# Side-chain swaps in a nanobody against a winged helix-turn-helix regulator

The target was a bacterial winged helix-turn-helix transcriptional regulator.

Target sequence: MSEWTFLTNHARVLMQLANQSQITARDLSSLIGITERSVRSIIADLEAEGYIEKLKEGRRVNYKIHTKLPFRHPTQKDHSIEKLLKALGCKPAK

Starting nanobody, numbered sequentially along the chain: QVQLQESGGGLVQAGGSLRLSCAASGNIDSNSFMGWYRQAPGKEREFVAGITSKGVAGYADSVKGRFTISRDNAKNTVYLQMNSLKPEDTAVYYCAVERLNYDYAYSDDYYWGQGTQVTVSS

Structure prediction before any mutation:
């Protein structure tokens, strides 16, 4: 049985994107300790629900986080995902 | 340099419907997230709905299933169809368009409209 932690890998990907708009799936894989395939699946989940958007700028890929959207689970639906980011020390750019 | 004009607000009885429109003009990034916020008297402005340039929509829990956001990228216009309106939906509704900065995934920089009043009577 694997060790448990408080956060899902979806939350970990979101936090890393909040800190680096151009982070690659390879970098996320290394930082989080999961496969690139798993990272891409998580990114697809987040995009499908509108939490993130992948944007092209020339040859670069940039991420935006739509932080005002609520959590998905009924126990937290009254709160935006911005509260997660702030609680873990991520701050919005000015 | 970006101007936002909301329309479609008004007075409606509970259970009724309204459709808000927001036309955006000026130099708007085609990738900008567009959305609707609302503010009731004495309360903080709150997110209602938003939509990406590719049509992916997100909603506040309080309006999910009753409101539908859509956009017309050719006209730089975002719409909010509001059905099954409740007195709690009474507020000034603001159109918002993201001011993109590609260097930051996490920012809170928006162009704002002047607002349109929605009043839902019981």
């Amino acid at each position: 049985m694997s060790e448990w932690t408080f956060l899902t890998n979806h939350a970990r990907v979101l936090m890393q994107l909040a800190n680096q708009s151009q982070i690659t799936a390879r970098d996320l894989s290394s930082l989080i300790g999961i496969t690139e395939r798993s990272v891409r699946s998580i990114i697809a989940d987040l995009e499908a629900e509108g939490y993130i958007e992948k944007l092209k700028e020339g040859r670069r890929v940039n991420y935006k986080i739509h932080t005002k959207l609520p959590f998905r689970h009924p126990t937290q639906k009254d709160h935006s995902i911005e509260k997660l980011l702030k609680a873990l020390g991520c701050k919005p750019a000015k | 340099q970006v101007q936002l004009q909301e329309s479609g607000g008004g007075l409606v009885q509970a259970g009724g419907s309204l459709r808000l429109s927001c036309a955006a003009s000026g130099n708007i990034d085609s990738n900008s997230f567009m959305g609707w916020y609302r503010q009731a008297p004495g309360k903080e402005r709150e997110f209602v709905a938003g939509i990406t340039s590719k049509g992916v929509a997100g909603y506040a829990d309080s309006v999910k299933g009753r409101f539908t956001i859509s956009r017309d990228n050719a006209k730089n216009t975002v719409y909010l169809q509001m059905n099954s309106l409740k007195p709690e939906d009474t507020a000034v509704y603001y159109c918002a368009v993201e001011r993109l900065n590609y260097d930051y995934a996490y920012s809170d920089d928006y162009y704002w409209g002047q607002g349109t009043q929605v009043t839902v009577s019981s």

Every structure and outcome described here was computed, not measured.

## Round 1: Positions 53, 54 and 106

Swapping Ser53 to Glu and Lys54 to Arg in CDR2, with Tyr106 to Phe in CDR3, scored far below the starting design. The variant had no reliable pose. Ser53 had hydrogen-bonded to the target's Glu53, which a glutamate might repel, and Lys54 to the backbone of the target's Lys54. Phenylalanine lacked the hydroxyl for Tyr106's hydrogen bond to the target's Glu82. The blame could not be divided among the swaps.

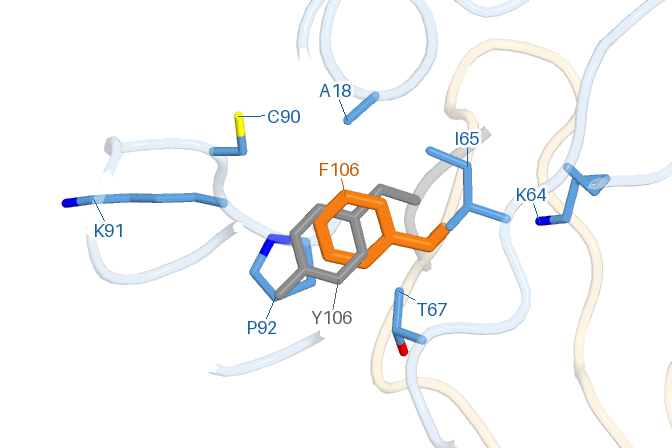
Tyr106 to Phe near the target's Ala18, Thr67 and Pro92, with the old side chain gray, the new one orange and target residues blue. Dashes in these pictures mark polar contacts in a single prediction; some don't hold up in repeat predictions, and the text doesn't count them.

## Round 2: Position 105

Ala105 to Glu, in CDR3, was computed to be strongly unfavorable. The alanine had nestled against the target's Ser21 and Ile65, pairing backbones with the latter. The variant could not be placed with confidence, suggesting that this close approach left little room for a long, charged side chain.

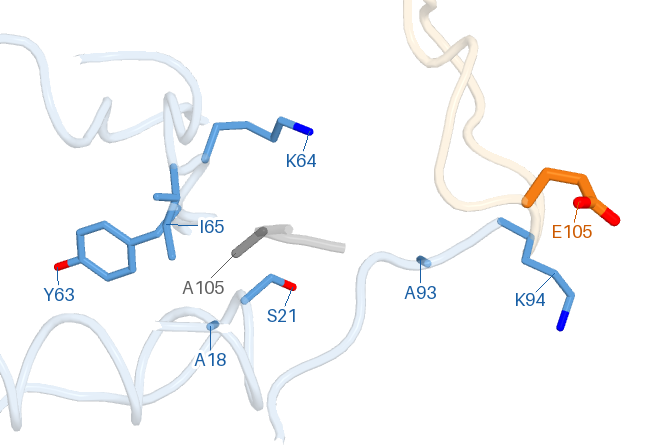
Ala105 to Glu, laid onto the earlier pose near the target's Ser21 and Ile65.

## Round 3: Positions 99, 101 and 103

Three CDR3 swaps, Arg99 to Tyr, Asn101 to Asp and Asp103 to Tyr, were together expected to hurt badly. Only Asp103 had made a steady contact, a backbone hydrogen bond to the target's Ser21. The binding mode became uncertain, which the old contacts did little to explain.

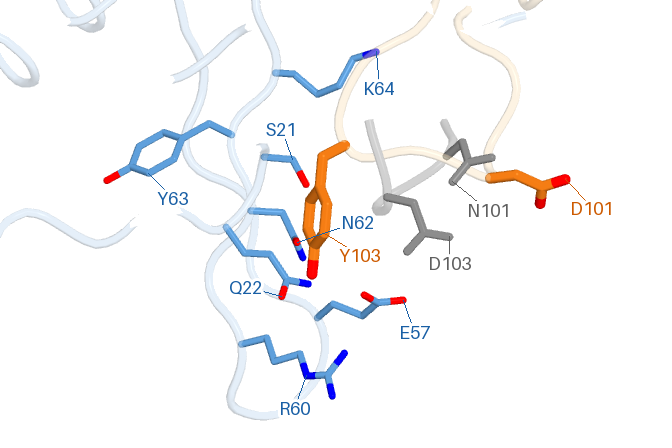
Asp103 to Tyr and Asn101 to Asp, laid onto the earlier pose near the target's Ser21, Arg60 and Asn62.

## Round 4: Position 98

With Glu98 to Trp in CDR3, the design scored far below the running best. The glutamate had formed a salt bridge with the target's Lys64, and no dependable arrangement emerged with tryptophan. Losing the charge, adding a bulky ring, or both may have been responsible.

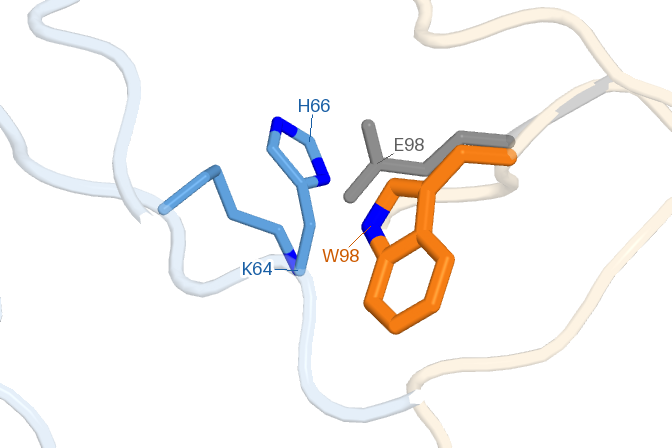
Glu98 to Trp, laid onto the earlier pose beside the target's Lys64 and His66.

## Round 5: Positions 31, 52 and 58

Asn31 to Thr in CDR1, with Thr52 to Phe and Gly58 to Asn in CDR2, was computed to be highly unfavorable. Asn31 had rested on the target's Leu55 and Thr52 on its Glu53, while Gly58 had grazed its Leu69. Both CDR2 swaps added bulk, so crowding was possible, but the pose was too doubtful to tell.

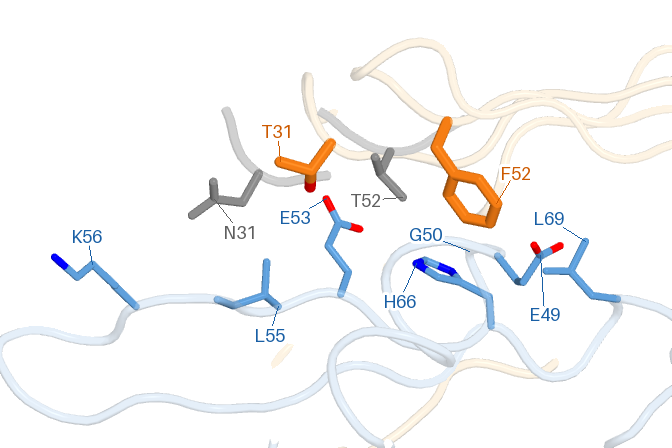
Thr52 to Phe and Asn31 to Thr near the target's Glu53, Leu55 and Leu69.

## Round 6: Positions 33, 59 and 102

Phe33 to Ala, Tyr59 to Val and Tyr102 to Ser, one in each CDR, were expected to hurt greatly. Phe33 had lain against the target's His66 and Tyr102 across its Leu55, Glu57 and Asn62, while Tyr59 had only brushed its Pro70. Removing three rings probably cost packing surface, and the prediction settled on no clear complex.

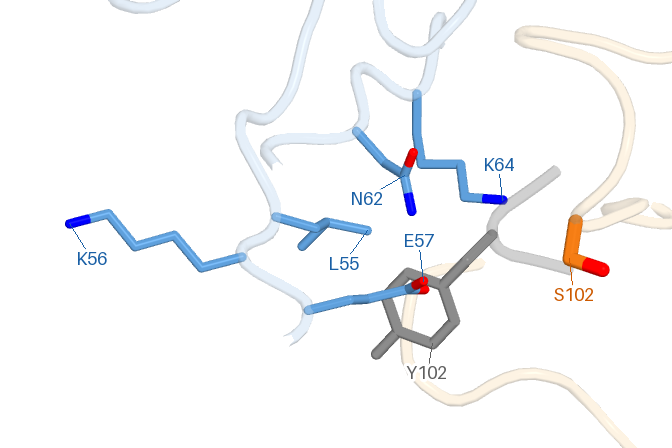
Tyr102 to Ser near the target's Leu55, Glu57 and Asn62.

## Round 7: Position 100

Leu100 to Phe, in CDR3, scored far below the running best. Leucine had packed against the target's Leu55 and Lys64, whereas the variant's placement was unreliable. Both side chains being hydrophobic, size or shape was the likelier problem.

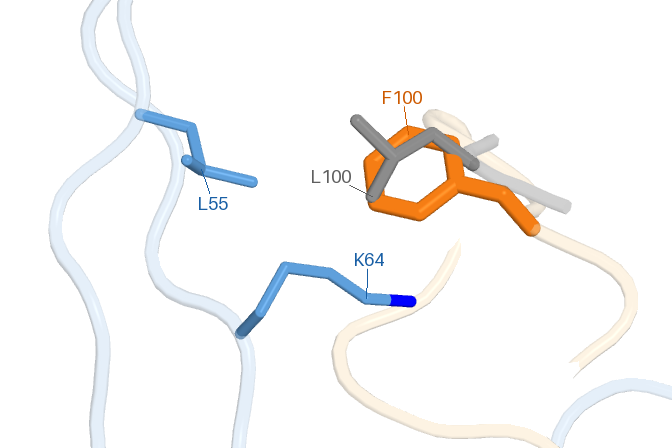
Leu100 to Phe beside the target's Leu55 and Lys64.

## Round 8: Positions 57, 106 and 108

Ala57 to Val in CDR2, with Tyr106 to Pro and Asp108 to Ser in CDR3, was computed to be very unfavorable. No trustworthy pose remained. Ala57 had lacked a steady partner, but Tyr106 had filled a pocket lined by the target's Ala18, Thr67, Glu82, Leu85 and Cys90 through Pro92, and had paired backbones with its Ala93. Proline offered neither an aromatic ring nor a backbone NH, and serine could not keep Asp108's salt bridge to the target's Lys68.

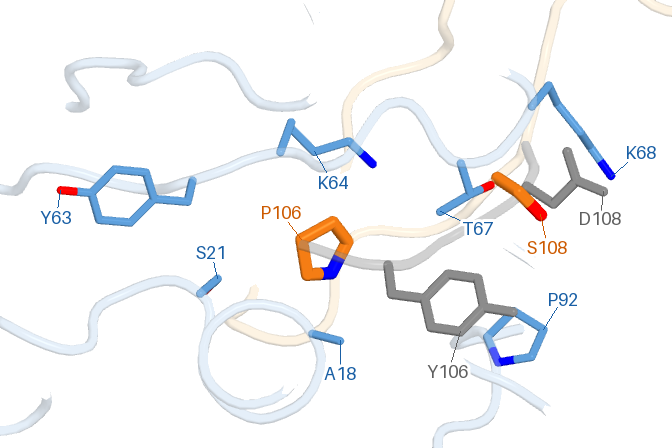
Tyr106 to Pro and Asp108 to Ser, laid onto the earlier pose near the target's Thr67, Lys68 and Pro92.

## Round 9: Positions 52, 53 and 108

Combining Thr52 to Ile, Ser53 to Phe and Asp108 to Ser was expected to hurt severely. The two CDR2 residues had met the target's Glu53, and their nonpolar replacements probably suited that acid poorly. The charge facing the target's Lys68 was also removed, and the docking became uncertain.

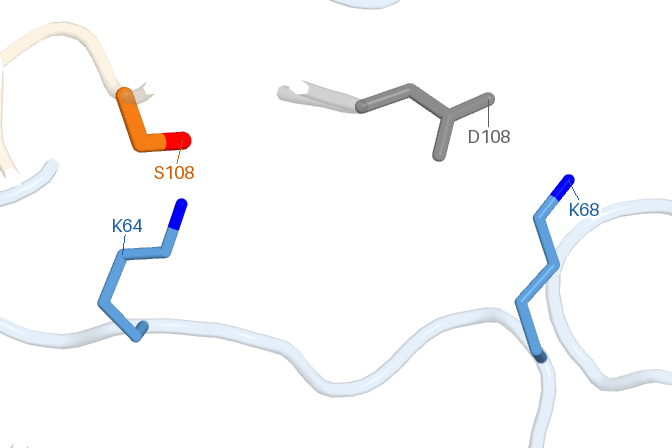
Asp108 to Ser, laid onto the earlier pose near the target's Lys64 and Lys68.

## Round 10: Positions 57, 104 and 106

The variant with Ala57 to Val, Tyr104 to Leu and Tyr106 to Pro scored far below the running best. It gave up the ring resting on the target's Ala93 as well as the one in the pocket, and found no convincing pose. Asp108 was intact this time, casting suspicion on the proline, although Val57 had accompanied it in both rounds.

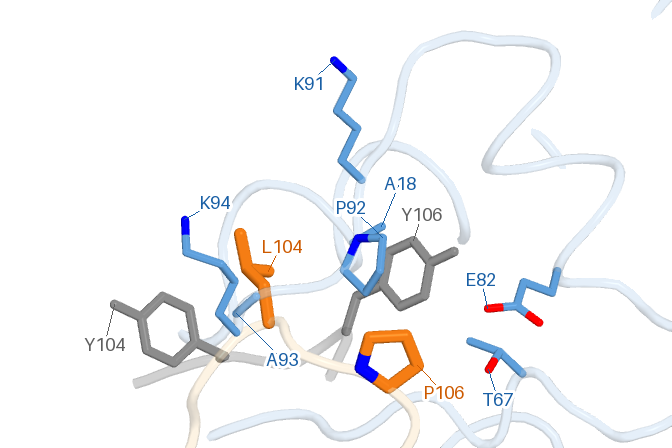
Tyr106 to Pro and Tyr104 to Leu, laid onto the earlier pose near the target's Glu82, Pro92 and Ala93.

## Round 11: Positions 33, 98 and 106

Phe33 to Leu, Glu98 to Leu and Tyr106 to Glu were jointly computed to be strongly unfavorable. The new contacts could not be read reliably. The swaps shrank the side chain on the target's His66, removed the charge paired with its Lys64, and put an acid where its Glu82 could plausibly repel it.

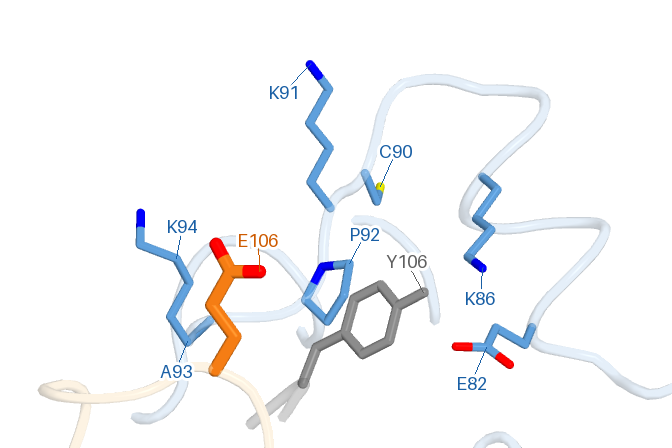
Tyr106 to Glu, laid onto the earlier pose near the target's Glu82, Lys86 and Pro92.

## Round 12: Positions 29, 31 and 103

Asp29 to Ser and Asn31 to Ser in CDR1, with Asp103 to Tyr, scored below the running best, though less drastically than earlier variants. Asp29 had made no lasting contact, Asn31 had touched the target's Leu55, and Asp103 had bonded through its backbone to the target's Ser21. The pose was again doubtful and the cause unclear.

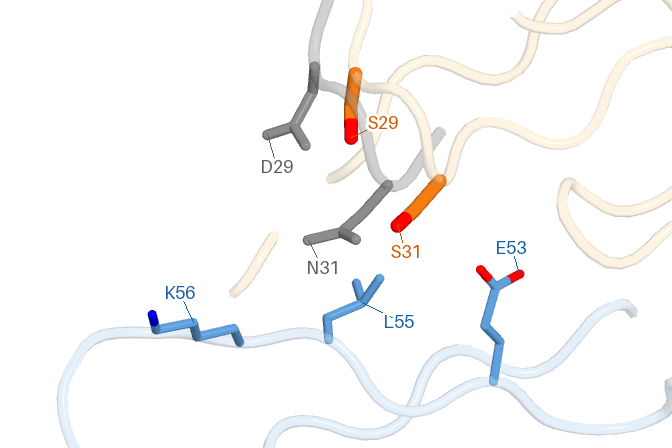
Asn31 to Ser and Asp29 to Ser near the target's Glu53, Leu55 and Lys56.

## Round 13: Position 106

Tyr106 to Trp was expected to help, and the variant became the running best. Tryptophan gave up the contact with the target's Ala18 and the hydrogen bond to its Glu82, but hydrogen-bonded to its Thr67 and reached its Lys86. The backbone pairing with the target's Ala93 survived, and the binder's Asp108 gained packing on the target's Pro92. The pocket apparently suited a broad ring with a hydrogen-bond donor.

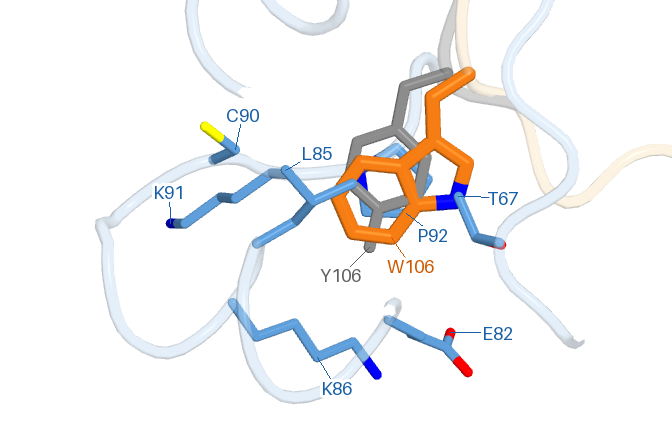
Tyr106 to Trp among the target's Thr67, Glu82, Leu85, Lys86 and Pro92.

## Round 14: Positions 31, 102 and 103

Asn31 to Lys, Tyr102 to Trp and Asp103 to Ser were together computed to be favorable, and all were carried forward. Lys31 left the target's Leu55 to lie against its Glu53 and hydrogen-bond to the backbone of its Lys54. Where Tyr102 had touched the target's Leu55 and Asn62, tryptophan covered Glu53 through Leu55 and Asn62 through Lys64. It also made a backbone hydrogen bond to the target's Ser21, which Ser103 now only skimmed.

Elsewhere, the binder's Thr52 traded the target's Glu53 for Leu69 as smaller contacts shifted. Wider coverage of the target's strands was a plausible source of the gain, but no swap was isolated.

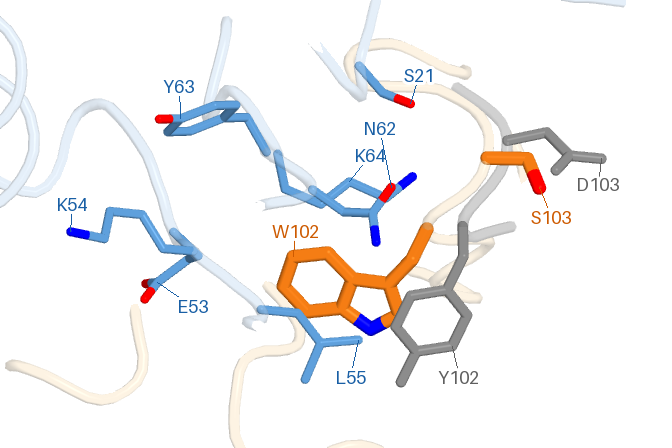
Tyr102 to Trp and Asp103 to Ser near the target's Ser21, Leu55, Asn62 and Lys64.

## Round 15: Positions 33, 106 and 110

Phe33 to Leu, Trp106 to Tyr and, in CDR3, Tyr110 to Trp scored above the running best and replaced it. Leu33 kept the contact with the target's His66 and exchanged its Lys68 for Leu69. Trp110 packed against that Lys68, which tyrosine had scarcely reached. The restored Tyr106 recovered the target's Ala18 and the hydrogen bond to its Glu82.

The binder's Lys54 also gained a salt bridge with the target's Glu47, while the binder's Thr52 and Val56 lost contact with Leu69. The combined gain did not establish that tyrosine surpassed tryptophan at 106. It did show that Leu33, also present in round 11, could be accommodated.

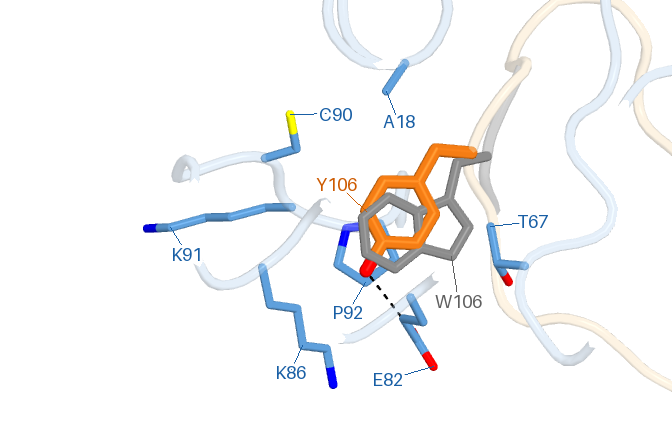
Trp106 to Tyr among the target's Ala18, Thr67, Glu82 and Pro92.

## Round 16: Positions 32, 103 and 106

Ser32 to Gly in CDR1, with Ser103 to Leu and Tyr106 to Met, was expected to hurt substantially. Position 32 still only grazed the target's His66, and Leu103 kept the backbone bond to its Ser21 that Ser103 had by then regained. Methionine stayed in the pocket but lost the target's Thr67 and Glu82, hydrogen bond included. That was the likeliest cost, although the binder's Leu33 also slipped off the target's Leu69.

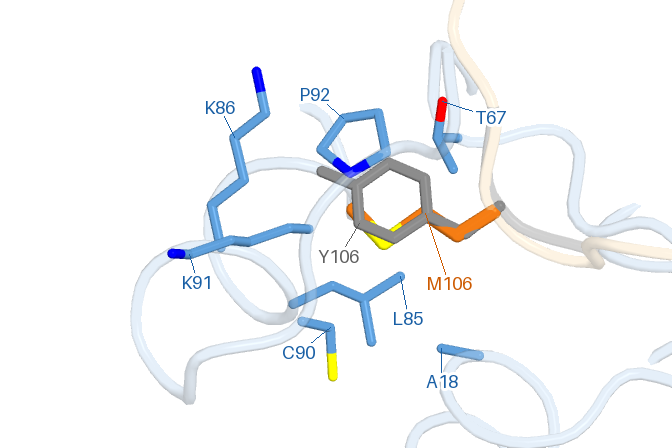
Tyr106 to Met near the target's Ala18, Thr67, Leu85 and Pro92.

## Round 17: Positions 33, 54 and 98

Leu33 to Val, Lys54 to Asp and Glu98 to Asp were computed to be highly unfavorable as a set. No credible pose was found. Asp54 reversed the charge that had paired with the target's Glu47. The shorter Val33 and Asp98 may have failed to reach the target's His66, which Leu33 had touched and to which Glu98 had by then become hydrogen-bonded.

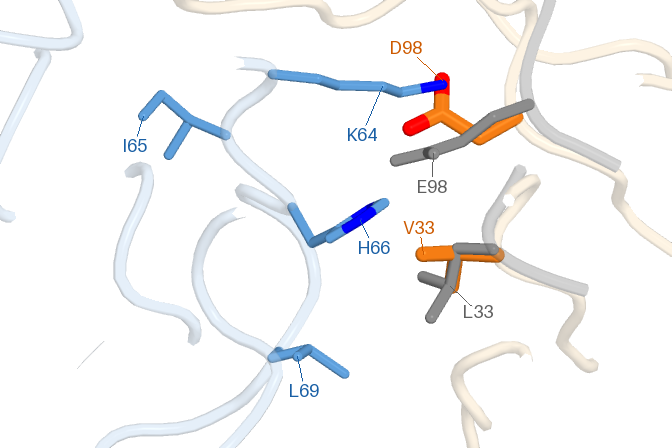
Glu98 to Asp and Leu33 to Val near the target's Lys64, His66 and Leu69.

## Round 18: Positions 100, 103 and 106

With Leu100 to Phe, Ser103 to Arg and Tyr106 to Leu, the design scored far below the running best. Phe100 added the target's Glu53 and His66 to its contact with Lys64, and Arg103 kept the backbone bond to the target's Ser21. Leu106, however, lost the target's Glu82 and Leu85, and the binder's Asp61 lost its salt bridge to the target's Lys77. An underfilled pocket may have contributed, as may Phe100, which had been unfavorable alone.

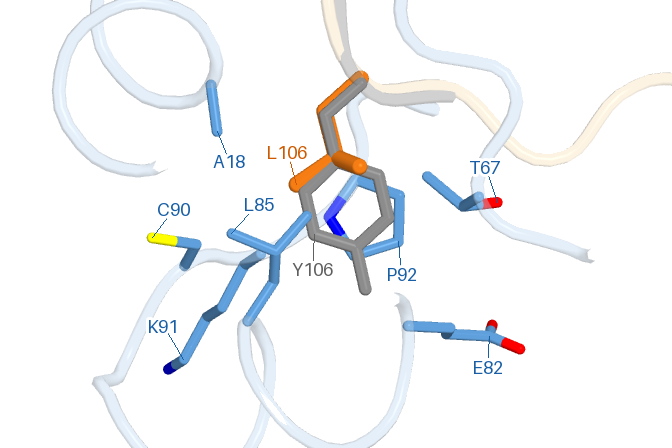
Tyr106 to Leu among the target's Ala18, Thr67, Glu82 and Leu85.

## The overall best design and its lessons

The round 15 design was the overall best, scoring far above the start with a confidently predicted interface. It carried Asn31 to Lys, Phe33 to Leu, Tyr102 to Trp, Asp103 to Ser and Tyr110 to Trp.

Final sequence: QVQLQESGGGLVQAGGSLRLSCAASGNIDSKSLMGWYRQAPGKEREFVAGITSKGVAGYADSVKGRFTISRDNAKNTVYLQMNSLKPEDTAVYYCAVERLNWSYAYSDDWYWGQGTQVTVSS

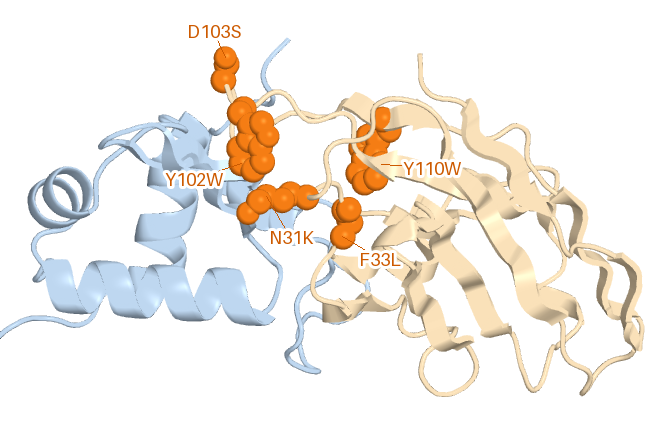
The final complex, with the target pale blue, the binder pale orange and side chains that differ from the start as orange spheres.

The predictions favored an interface carried by CDR3. Position 106 did best with tyrosine or tryptophan, filling the pocket and hydrogen-bonding to the target's Glu82 or Thr67. Beside it, a small Ala105 paired backbones with the target's Ile65, while Leu100 and Glu98 met its Lys64 and His66. As parts of combinations, the predictions also favored Trp102 and Lys31 on the target's strands, Leu33 at its His66 and Leu69, and Trp110 at its Lys68. The binder's Lys54, Asp61 and Asp108 complemented the charges of the target's Glu47, Lys77 and Lys68, respectively.

The clearest swaps to avoid, each computed to be unfavorable alone, were Ala105 to Glu, Glu98 to Trp and Leu100 to Phe. With less certainty, since other swaps came along, the predictions also disfavored stripping the ring or its hydrogen-bond donor from position 106, shrinking position 102, and removing or reversing the paired charges at 54 and 108.